The target is a GrpB family protein from Actinomycetes: MVAEQYIDELHGLLGDRLAGQIEHMGSTAVPGLPVKPIIDLQAVSVDPAQAVADCKDALAAARWHVVPRELDQRPWRWFVVRTDTSESHRLAHLHLMTVDQPRRCQQLVFRDRLRASEDLVREYARLKTGAAAQHREDREAYTLAKHDFVQRVVADLQAPD

The starting binder is an antibody Fv: VH: EVQLQQSGTVLARPGASVKMSCEASGYSYTFPYIHWVKQRPGQGLEWIGAIDFGNGETSYIQKFKGKAKLTAVTSTTSVYMELSSLTNEDSAVYYCTLSPGKRLLAYWGQGTLVTVSA VL: EIVLTQSPVTLSVTPGDSVSLSCRASRDIDISLHWFQQTSHESPRLLIKYAAIRMSGIPSRFSGSGSGTDFTLSINSVETEDFGMYFCQQSLSTPPTFGGGTKLEIK

The two are predicted to dock like this:
């Protein structure tokens, strides 16, 4: 599977700078969802900034391109993009985070809940198919609805044991 | 620095079994796979199988199913391979290797020579 | 199972010569090809990972190229320490497989 290939590449490129196994997440990790063509992966490191700095050239040689922090503007992650040979299409995303980043667990919990519930998958799929908004206001409305859905799914699973 | 130390040379008779060891040091828990590779004198490299420390799963190429058995000791970074029902065809150097992820055989032990003779 | 075919089987050269070793895969393996050196009585050493990325400590006279099915290891100005066996390995799928090797020997 293509996700498995990319996970192995990233382990081979980043090595022991990672603090655990890379996880396949997002819609391509959930059976039955409408699939955008881009694979989302997450990984953790004790020092993501140093990992990226040390490995940037090796990553680029394997078509894993580090997105500059100022362009990504998401402080919770270091963002790396796998492209095709022409470098015109994105094939995969790596979200590299610190080990203590709450989004790490939230993304995995969300994935696992959807894997266990056909009803949640259908609900999320309906939200995603409505995201083809032509106007900014409509895109913002879909973004908020998606956020609320994700928060509801994650909150249900975070009940005290 | 990752290092793999393997057990010493084995002399065995046909039909016997041998158990050899591989101990990793400098190993990060990000590198969960130990692989074993066979090399007969003057010949190429043949993958035998692997063990995943993370979940204890093993995999083998069909030729070595029933011939090789991989086990791990959770209190150390030691892996063992047992070869059974030895024949002349089992005379070879056996390497353990450490893979980041599943399949890049990045770090190699010094090898264990097994000689099977009547 | 992915088959790797290395050529030539043997290269006889004089120190100072430049050489190219070929590895061809039975299917598209993208960049998931790696090169190893095995000098006399030693275990294999990883030279180049993912077709072209030289490992730390490997001399710059070694370089790799290729993607898909055709890959090349180049040694620019062979030194006496370079003689030995060279293997390619694919990591795209299980089982990982090796080419049959190219022997680099002194003429």
């Amino acid at each position: 599977m293509v996700a498995e290939q990319y996970i192995d590449e990233l382990h081979g490129l980043l090595g022991d700078r990672l603090a655990g196994q890379i996880e396949h997440m997002g819609s391509t990790a959930v059976p039955g969802l409408p699939v955008k063509p881009i694979i989302d992966l997450q990984a953790v490191s004790v020092d993501p900034a140093q990992a990226v700095a040390d490995c940037k050239d090796a990553l680029a040689a394997a078509r894993w391109h580090v997105v500059p922090r100022e362009l990504d503007q998401r402080p919770w992650r270091w963002f790396v993009v796998r492209t095709d040979t022409s470098e015109s299409h994105r094939l995969a995303h790596l979200h590299l985070m610190t080990v203590d980043q709450p989004r790490r667990c939230q993304q995995l919990v969300f994935r696992d809940r959807l894997r266990a519930s056909e009803d949640l998958v259908r609900e999320y799929a309906r939200l995603k198919t409505g995201a083809a908004a032509q106007h900014r206001e409509d895109r913002e409305a879909y973004t908020l609805a998606k956020h609320d859905f994700v928060q509801r799914v994650v909150a249900d699973l975070q009940a005290p044991d | 620095e990752v290092q793999l130390q393997q057990s010493g040379t084995v002399l065995a008779r046909p039909g016997a079994s041998v158990k050899m060891s591989c101990e990793a040091s400098g190993y990060s828990y990000t590198f969960p796979y130990i692989h074993w590779v066979k090399q007969r004198p003057g010949q190429g490299l043949e993958w035998i199988g692997a063990i995943d420390f993370g979940n204890g799963e093993t995999s083998y190429i069909q030729k070595f199913k029933g011939k090789a058995k991989l086990t791990a000791v959770t209190s150390t970074t030691s892996v063992y391979m047992e070869l059974s029902s030895l024949t002349n065809e089992d005379s070879a150097v056996y390497y353990c290797t450490l893979s980041p992820g599943k399949r890049l055989l990045a770090y190699w032990g010094q090898g264990t020579l097994v000689t099977v003779s009547a | 199972e992915i088959v790797l075919t290395q050529s030539p089987v043997t290269l006889s050269v004089t120190p100072g010569d430049s050489v190219s070793l070929s590895c061809r895969a039975s299917r598209d393996i993208d960049i998931s090809l790696h090169w190893f050196q095995q000098t006399s009585h030693e275990s294999p050493r990883l030279l180049i990972k993912y077709a072209a990325i030289r490992m730390s400590g490997i001399p710059s006279r070694f370089s790799g190229s290729g993607s898909g099915t055709d890959f090349t290891l180049s040694i620019n100005s062979v030194e006496t320490e370079d003689f030995g066996m060279y293997f390619c390995q694919q990591s795209l799928s299980t089982p990982p497989t090796f080419g049959g090797g190219t022997k680099l020997e002194i003429k």

The site spans a largely acidic helix (target E4 to L13), the following loop (G15 to Q21), and a patch comprising A58, A61, A62, R63 and R82. HC and LC mark the binder's heavy and light chains, each numbered sequentially, and residues without either label are the target's. All structures and binding outcomes here are computed, not measured. The starting design is the first lead.

Q: LC Y50, in CDR-L2, hydrogen-bonds to the D8 backbone and rests against E9, G12 and L13. What follows from Y to N at position 50?

A: The modelled interface deteriorates sharply, leaving no reliable pose. Asparagine is probably too small to replace a ring lying across the helix at G12.

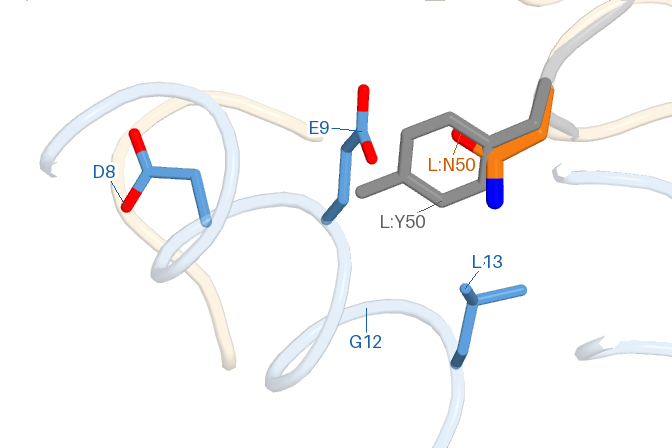
LC Y to N at position 50, overlaid on the earlier pose, with the old side chain gray, the new one orange, and target D8, E9, G12 and L13 blue. The close-ups each come from a single predicted structure, whose polar contacts are dashed; only those that persist from model to model count as bonds in the text.

Q: LC D30, in CDR-L1, forms salt bridges with R63 and R82 and hydrogen-bonds to Q5, though it lies near the like-charged E9. How does D to S at position 30 fare?

A: It is predicted to bind far worse and cannot be placed with confidence. Pairing with two arginines apparently outweighs any repulsion from E9.

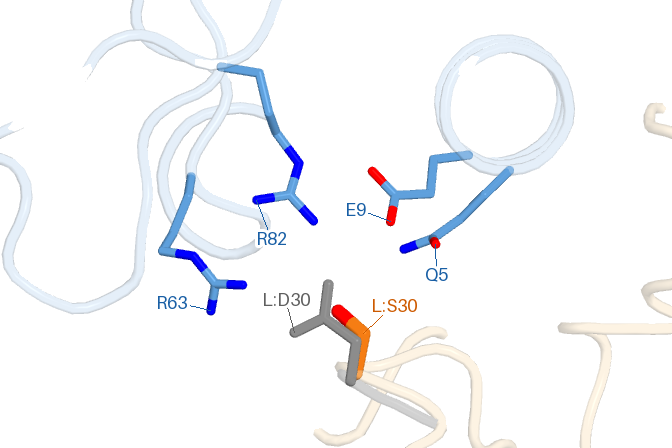
LC D to S at position 30, overlaid near Q5, E9, R63 and R82.

Q: Two HC changes come together: Y to N at position 29 (CDR-H1) and D to Y at position 52 (CDR-H2). Neither old residue touches the target consistently. What happens?

A: The modelled interface improves, and this variant becomes the current lead. The HC N29 backbone hydrogen-bonds to Q21, while HC Y52 has no lasting contact. Neither change can be credited separately.

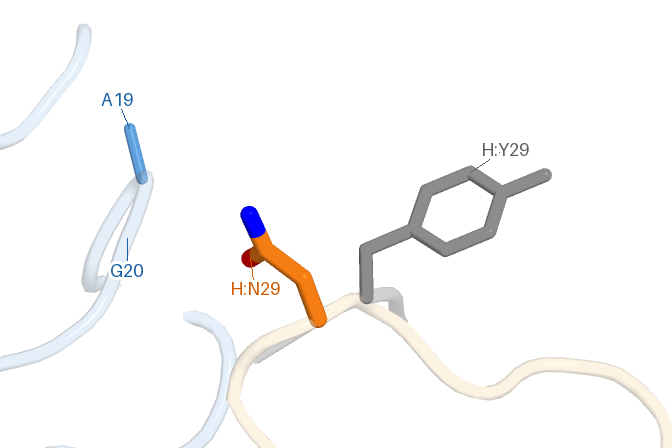
HC Y to N at position 29, with A19 and G20.

Q: HC G101, in CDR-H3, grazes D8 and H11, and LC D30 holds the two arginines. What about G to Y at position 101 with D to L at position 30?

A: The pair is expected to hurt badly, and no convincing pose emerges. Leucine cannot form salt bridges and tyrosine may crowd the helix, so either could be responsible.

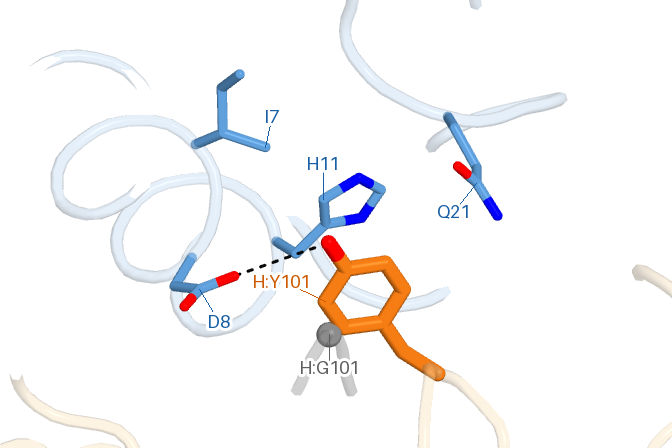
HC G to Y at position 101, with I7, D8, H11 and Q21.

Q: LC Y50 lies beside the acidic D8 and E9. What does Y to K at position 50 do?

A: Predicted binding is far worse, with no dependable pose. A flexible, positive side chain seems a poor substitute for the ring's broad surface.

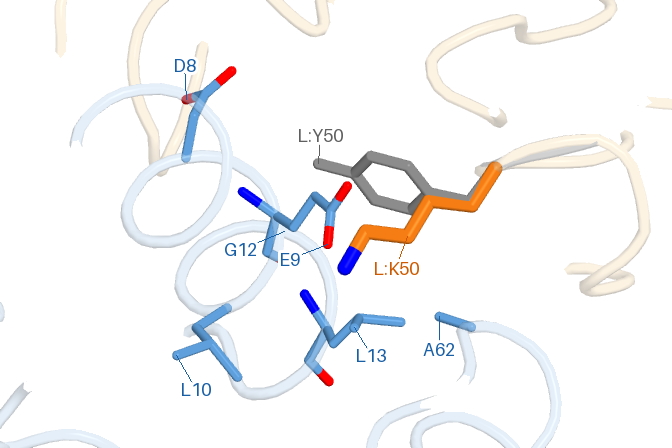
LC Y to K at position 50, overlaid near D8, E9, G12 and L13.

Q: LC A51, in CDR-L2, has no regular target contact. How does A to V at position 51 compare?

A: The variant is predicted to bind better and becomes the current lead. Valine makes no regular contact either, so contacts do not explain the gain. It might steady the loop carrying LC Y50.

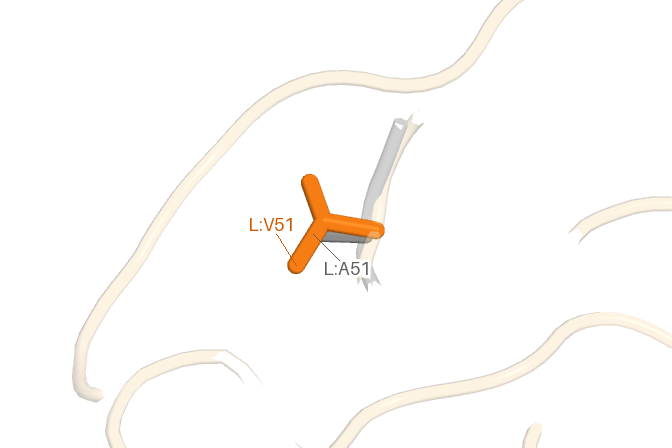
LC A to V at position 51, with no target residue close enough to draw.

Q: HC P32, in CDR-H1, just brushes Q21. What comes of P to Y at position 32?

A: The change is expected to help and is carried forward. The tyrosine has no persistent target contact, but HC Y27 and HC S28 gain hydrogen bonds to D16. Meanwhile HC N29 loses its bond to Q21, and HC T30 its packing against L18 and G20. Removing proline may let the loop settle differently.

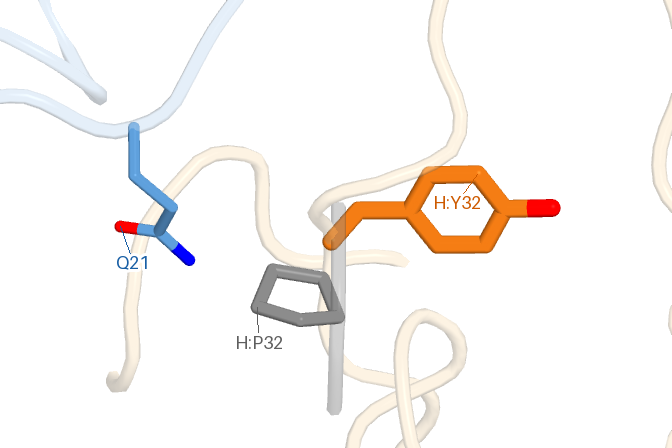
HC P to Y at position 32, with Q21.

Q: HC F31, in CDR-H1, now lies against H11 and L18 through Q21. What is the effect of F to V at position 31?

A: The modelled interface is about as good, and the current lead stays. Valine keeps H11, G20 and Q21. New HC N29 contacts with A19 and G20 may offset the losses, which include the salt bridge from HC K102 to E4.

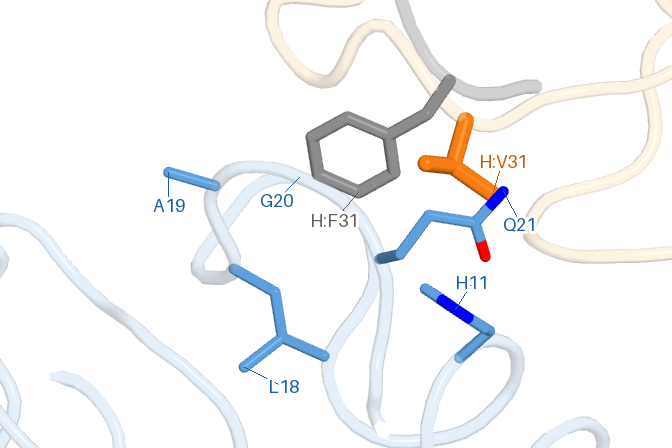
HC F to V at position 31, with H11 and L18 through Q21.

Q: HC K102, in CDR-H3, pairs with E4 and bonds to D8 through its own backbone. How does K to E at position 102 turn out?

A: This variant is predicted to bind far worse. The backbone bond survives, but both this residue and HC R103 lose their salt bridges to E4. The acidic helix probably repels the glutamate.

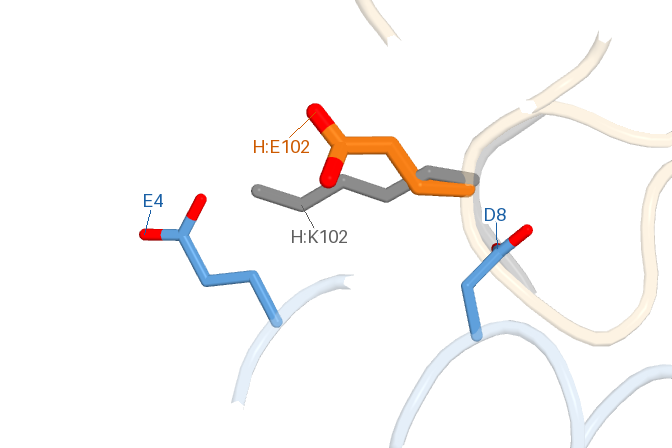
HC K to E at position 102, with E4 and D8.

Q: LC S91, in CDR-L3, makes only glancing contact with D8. What about S to P at position 91?

A: The modelled interface deteriorates greatly. Proline also just grazes D8, but LC I31 loses E9 and HC F31 loses H11 and L18, while HC L104 gains G12. A distorted loop may be shifting the fit.

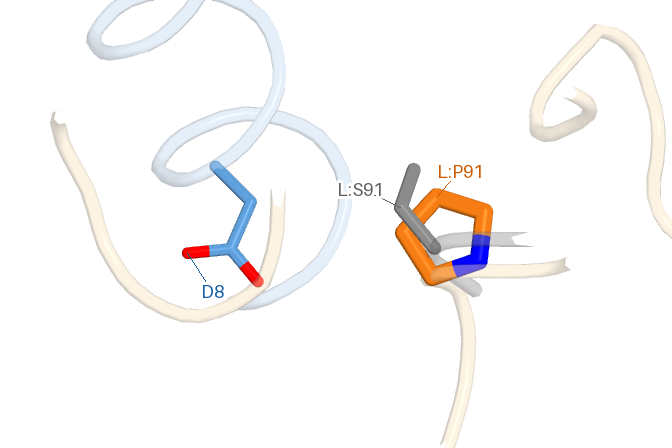
LC S to P at position 91, with D8.

Q: LC I31, in CDR-L1, nestles against E9 and A62. What results from I to D at position 31?

A: It is expected to hurt severely, and the pose becomes uncertain. Aspartate likely gives up nonpolar packing while pressing a negative charge toward E9.

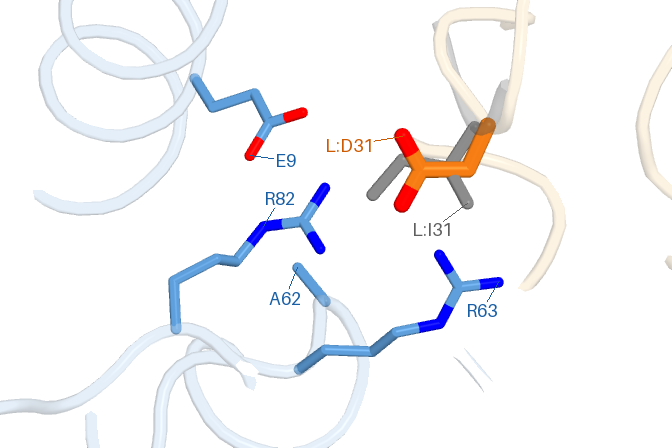
LC I to D at position 31, overlaid near E9, A62, R63 and R82.

Q: LC Y50 still covers E9, G12 and L13 and bonds to D8. How does Y to R at position 50 fare?

A: The prediction is far worse binding, without a credible pose. Taken with asparagine and lysine, this suggests that neither hydrogen bonding nor positive charge replaces the aromatic ring.

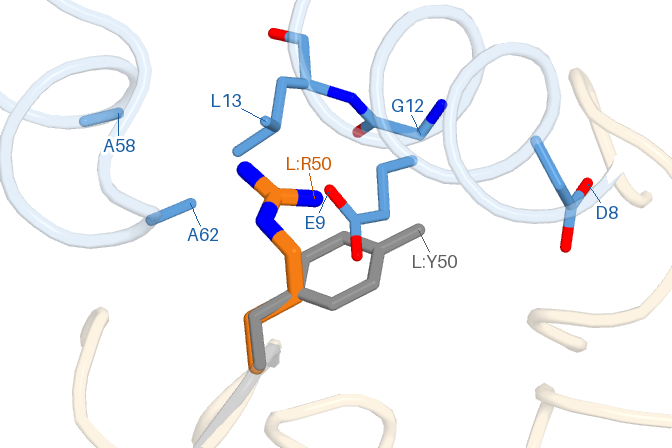
LC Y to R at position 50, overlaid near D8, E9, G12 and L13.

Q: HC G101 skims D8 and H11, while LC D30 engages Q5, R63 and R82. What happens with G to Y at position 101 plus D to W at position 30?

A: The modelled interface deteriorates drastically, and no pose is trustworthy. Lost charge and added bulk are both plausible causes, but the pair cannot separate them.

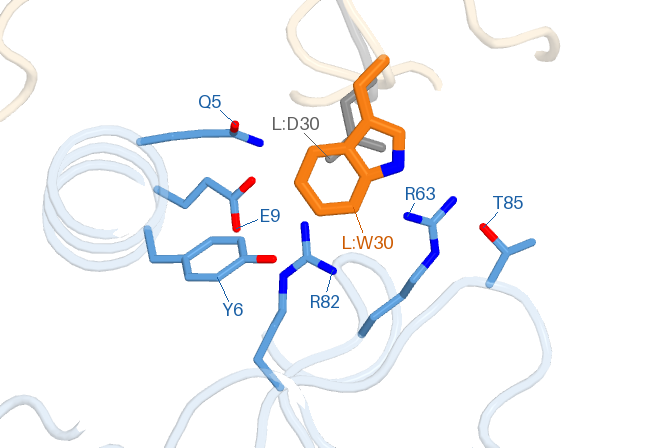
LC D to W at position 30, overlaid near Q5, E9, R63 and R82.

Q: With the same light touch on D8 and H11 as its starting point, what does HC G to L at position 101 do alone?

A: It is predicted to bind far worse, with no settled pose. This isolates the position: there may be no room for a large side chain, or the loop may need glycine's flexibility.

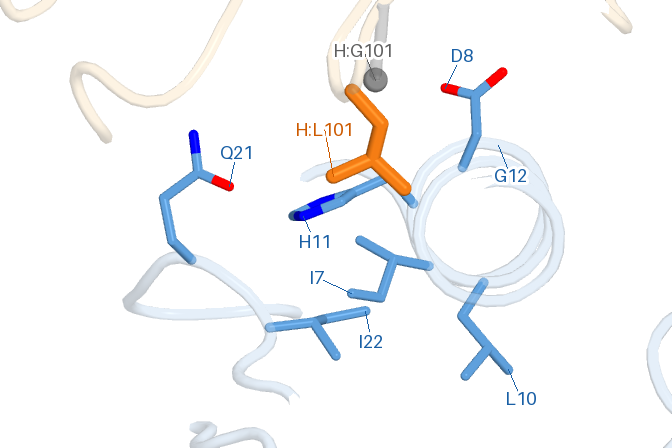
HC G to L at position 101, overlaid near I7, D8, H11 and Q21.

Q: HC P100, in CDR-H3, lightly touches H11 and G15. What follows from P to T at position 100?

A: The change is expected to hurt considerably. Threonine packs against G12, but HC R103 loses its salt bridge to E4 and HC F31 loses L18. Proline's rigidity probably helps position the loop.

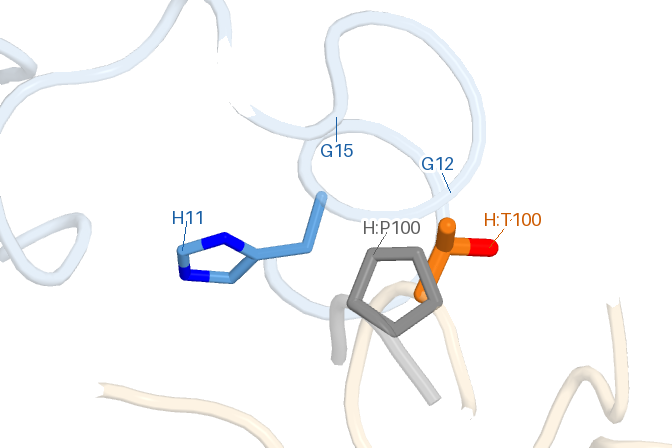
HC P to T at position 100, with H11, G12 and G15.

Q: LC D30 binds Q5 and both arginines, and LC I53, in CDR-L2, sits against A58 and A61. What about D to A at position 30 with I to V at position 53?

A: The variant is predicted to bind worse. Alanine only brushes Q5, valine keeps just A58, and HC R103 loses its salt bridge to D8. Either change could contribute, and the contacts do not explain why the drop is milder than with serine at LC position 30.

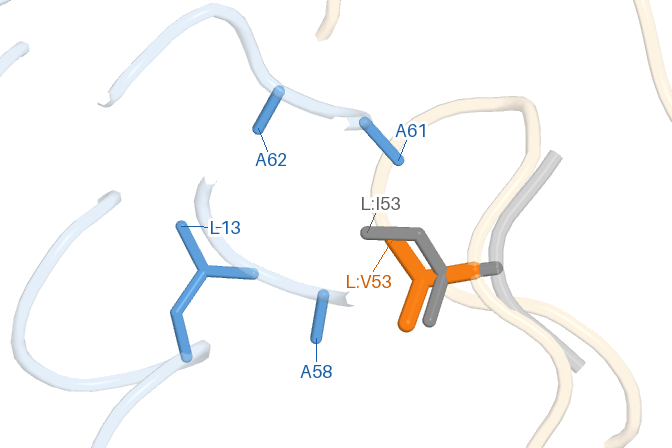
LC I to V at position 53, with L13, A58, A61 and A62.

The best design is predicted to bind far better than the start. It carries HC Y to N at position 29, P to Y at position 32 and D to Y at position 52, plus LC A to V at position 51. In its confidently modelled interface, HC N29 hydrogen-bonds to the L18 backbone and HC Y52 to Q21.

Its sequence is: VH: EVQLQQSGTVLARPGASVKMSCEASGYSNTFYYIHWVKQRPGQGLEWIGAIYFGNGETSYIQKFKGKAKLTAVTSTTSVYMELSSLTNEDSAVYYCTLSPGKRLLAYWGQGTLVTVSA VL: EIVLTQSPVTLSVTPGDSVSLSCRASRDIDISLHWFQQTSHESPRLLIKYVAIRMSGIPSRFSGSGSGTDFTLSINSVETEDFGMYFCQQSLSTPPTFGGGTKLEIK

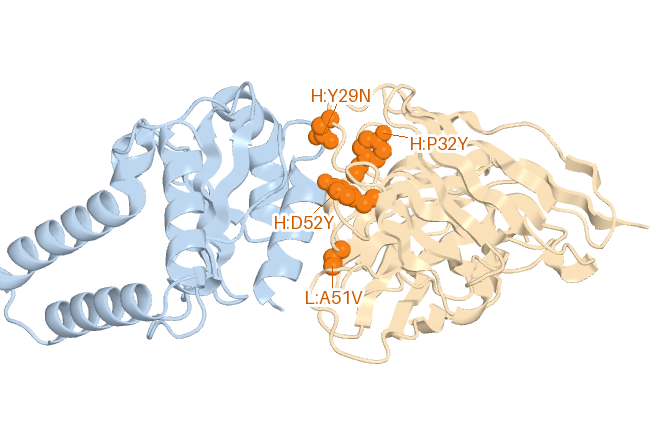
The final complex, target pale blue and binder pale orange, with changed side chains as orange spheres.

For this target, the predictions favor tyrosine at LC 50 across the helix, an acidic residue at LC 30 facing R63 and R82, and nonpolar side chains at LC 31 and probably LC 53 against the alanine patch. They favor positive charge at HC 102 and HC 103 toward E4 and D8, and a CDR-H1 that hydrogen-bonds to D16 and L18, with either phenylalanine or valine at HC 31.

They disfavor acids at HC 102 or LC 31, bulk at HC 101, proline at LC 91, and trading HC P100 for threonine. The predicted gains come from positions with little or no initial target contact, with the main anchors left intact.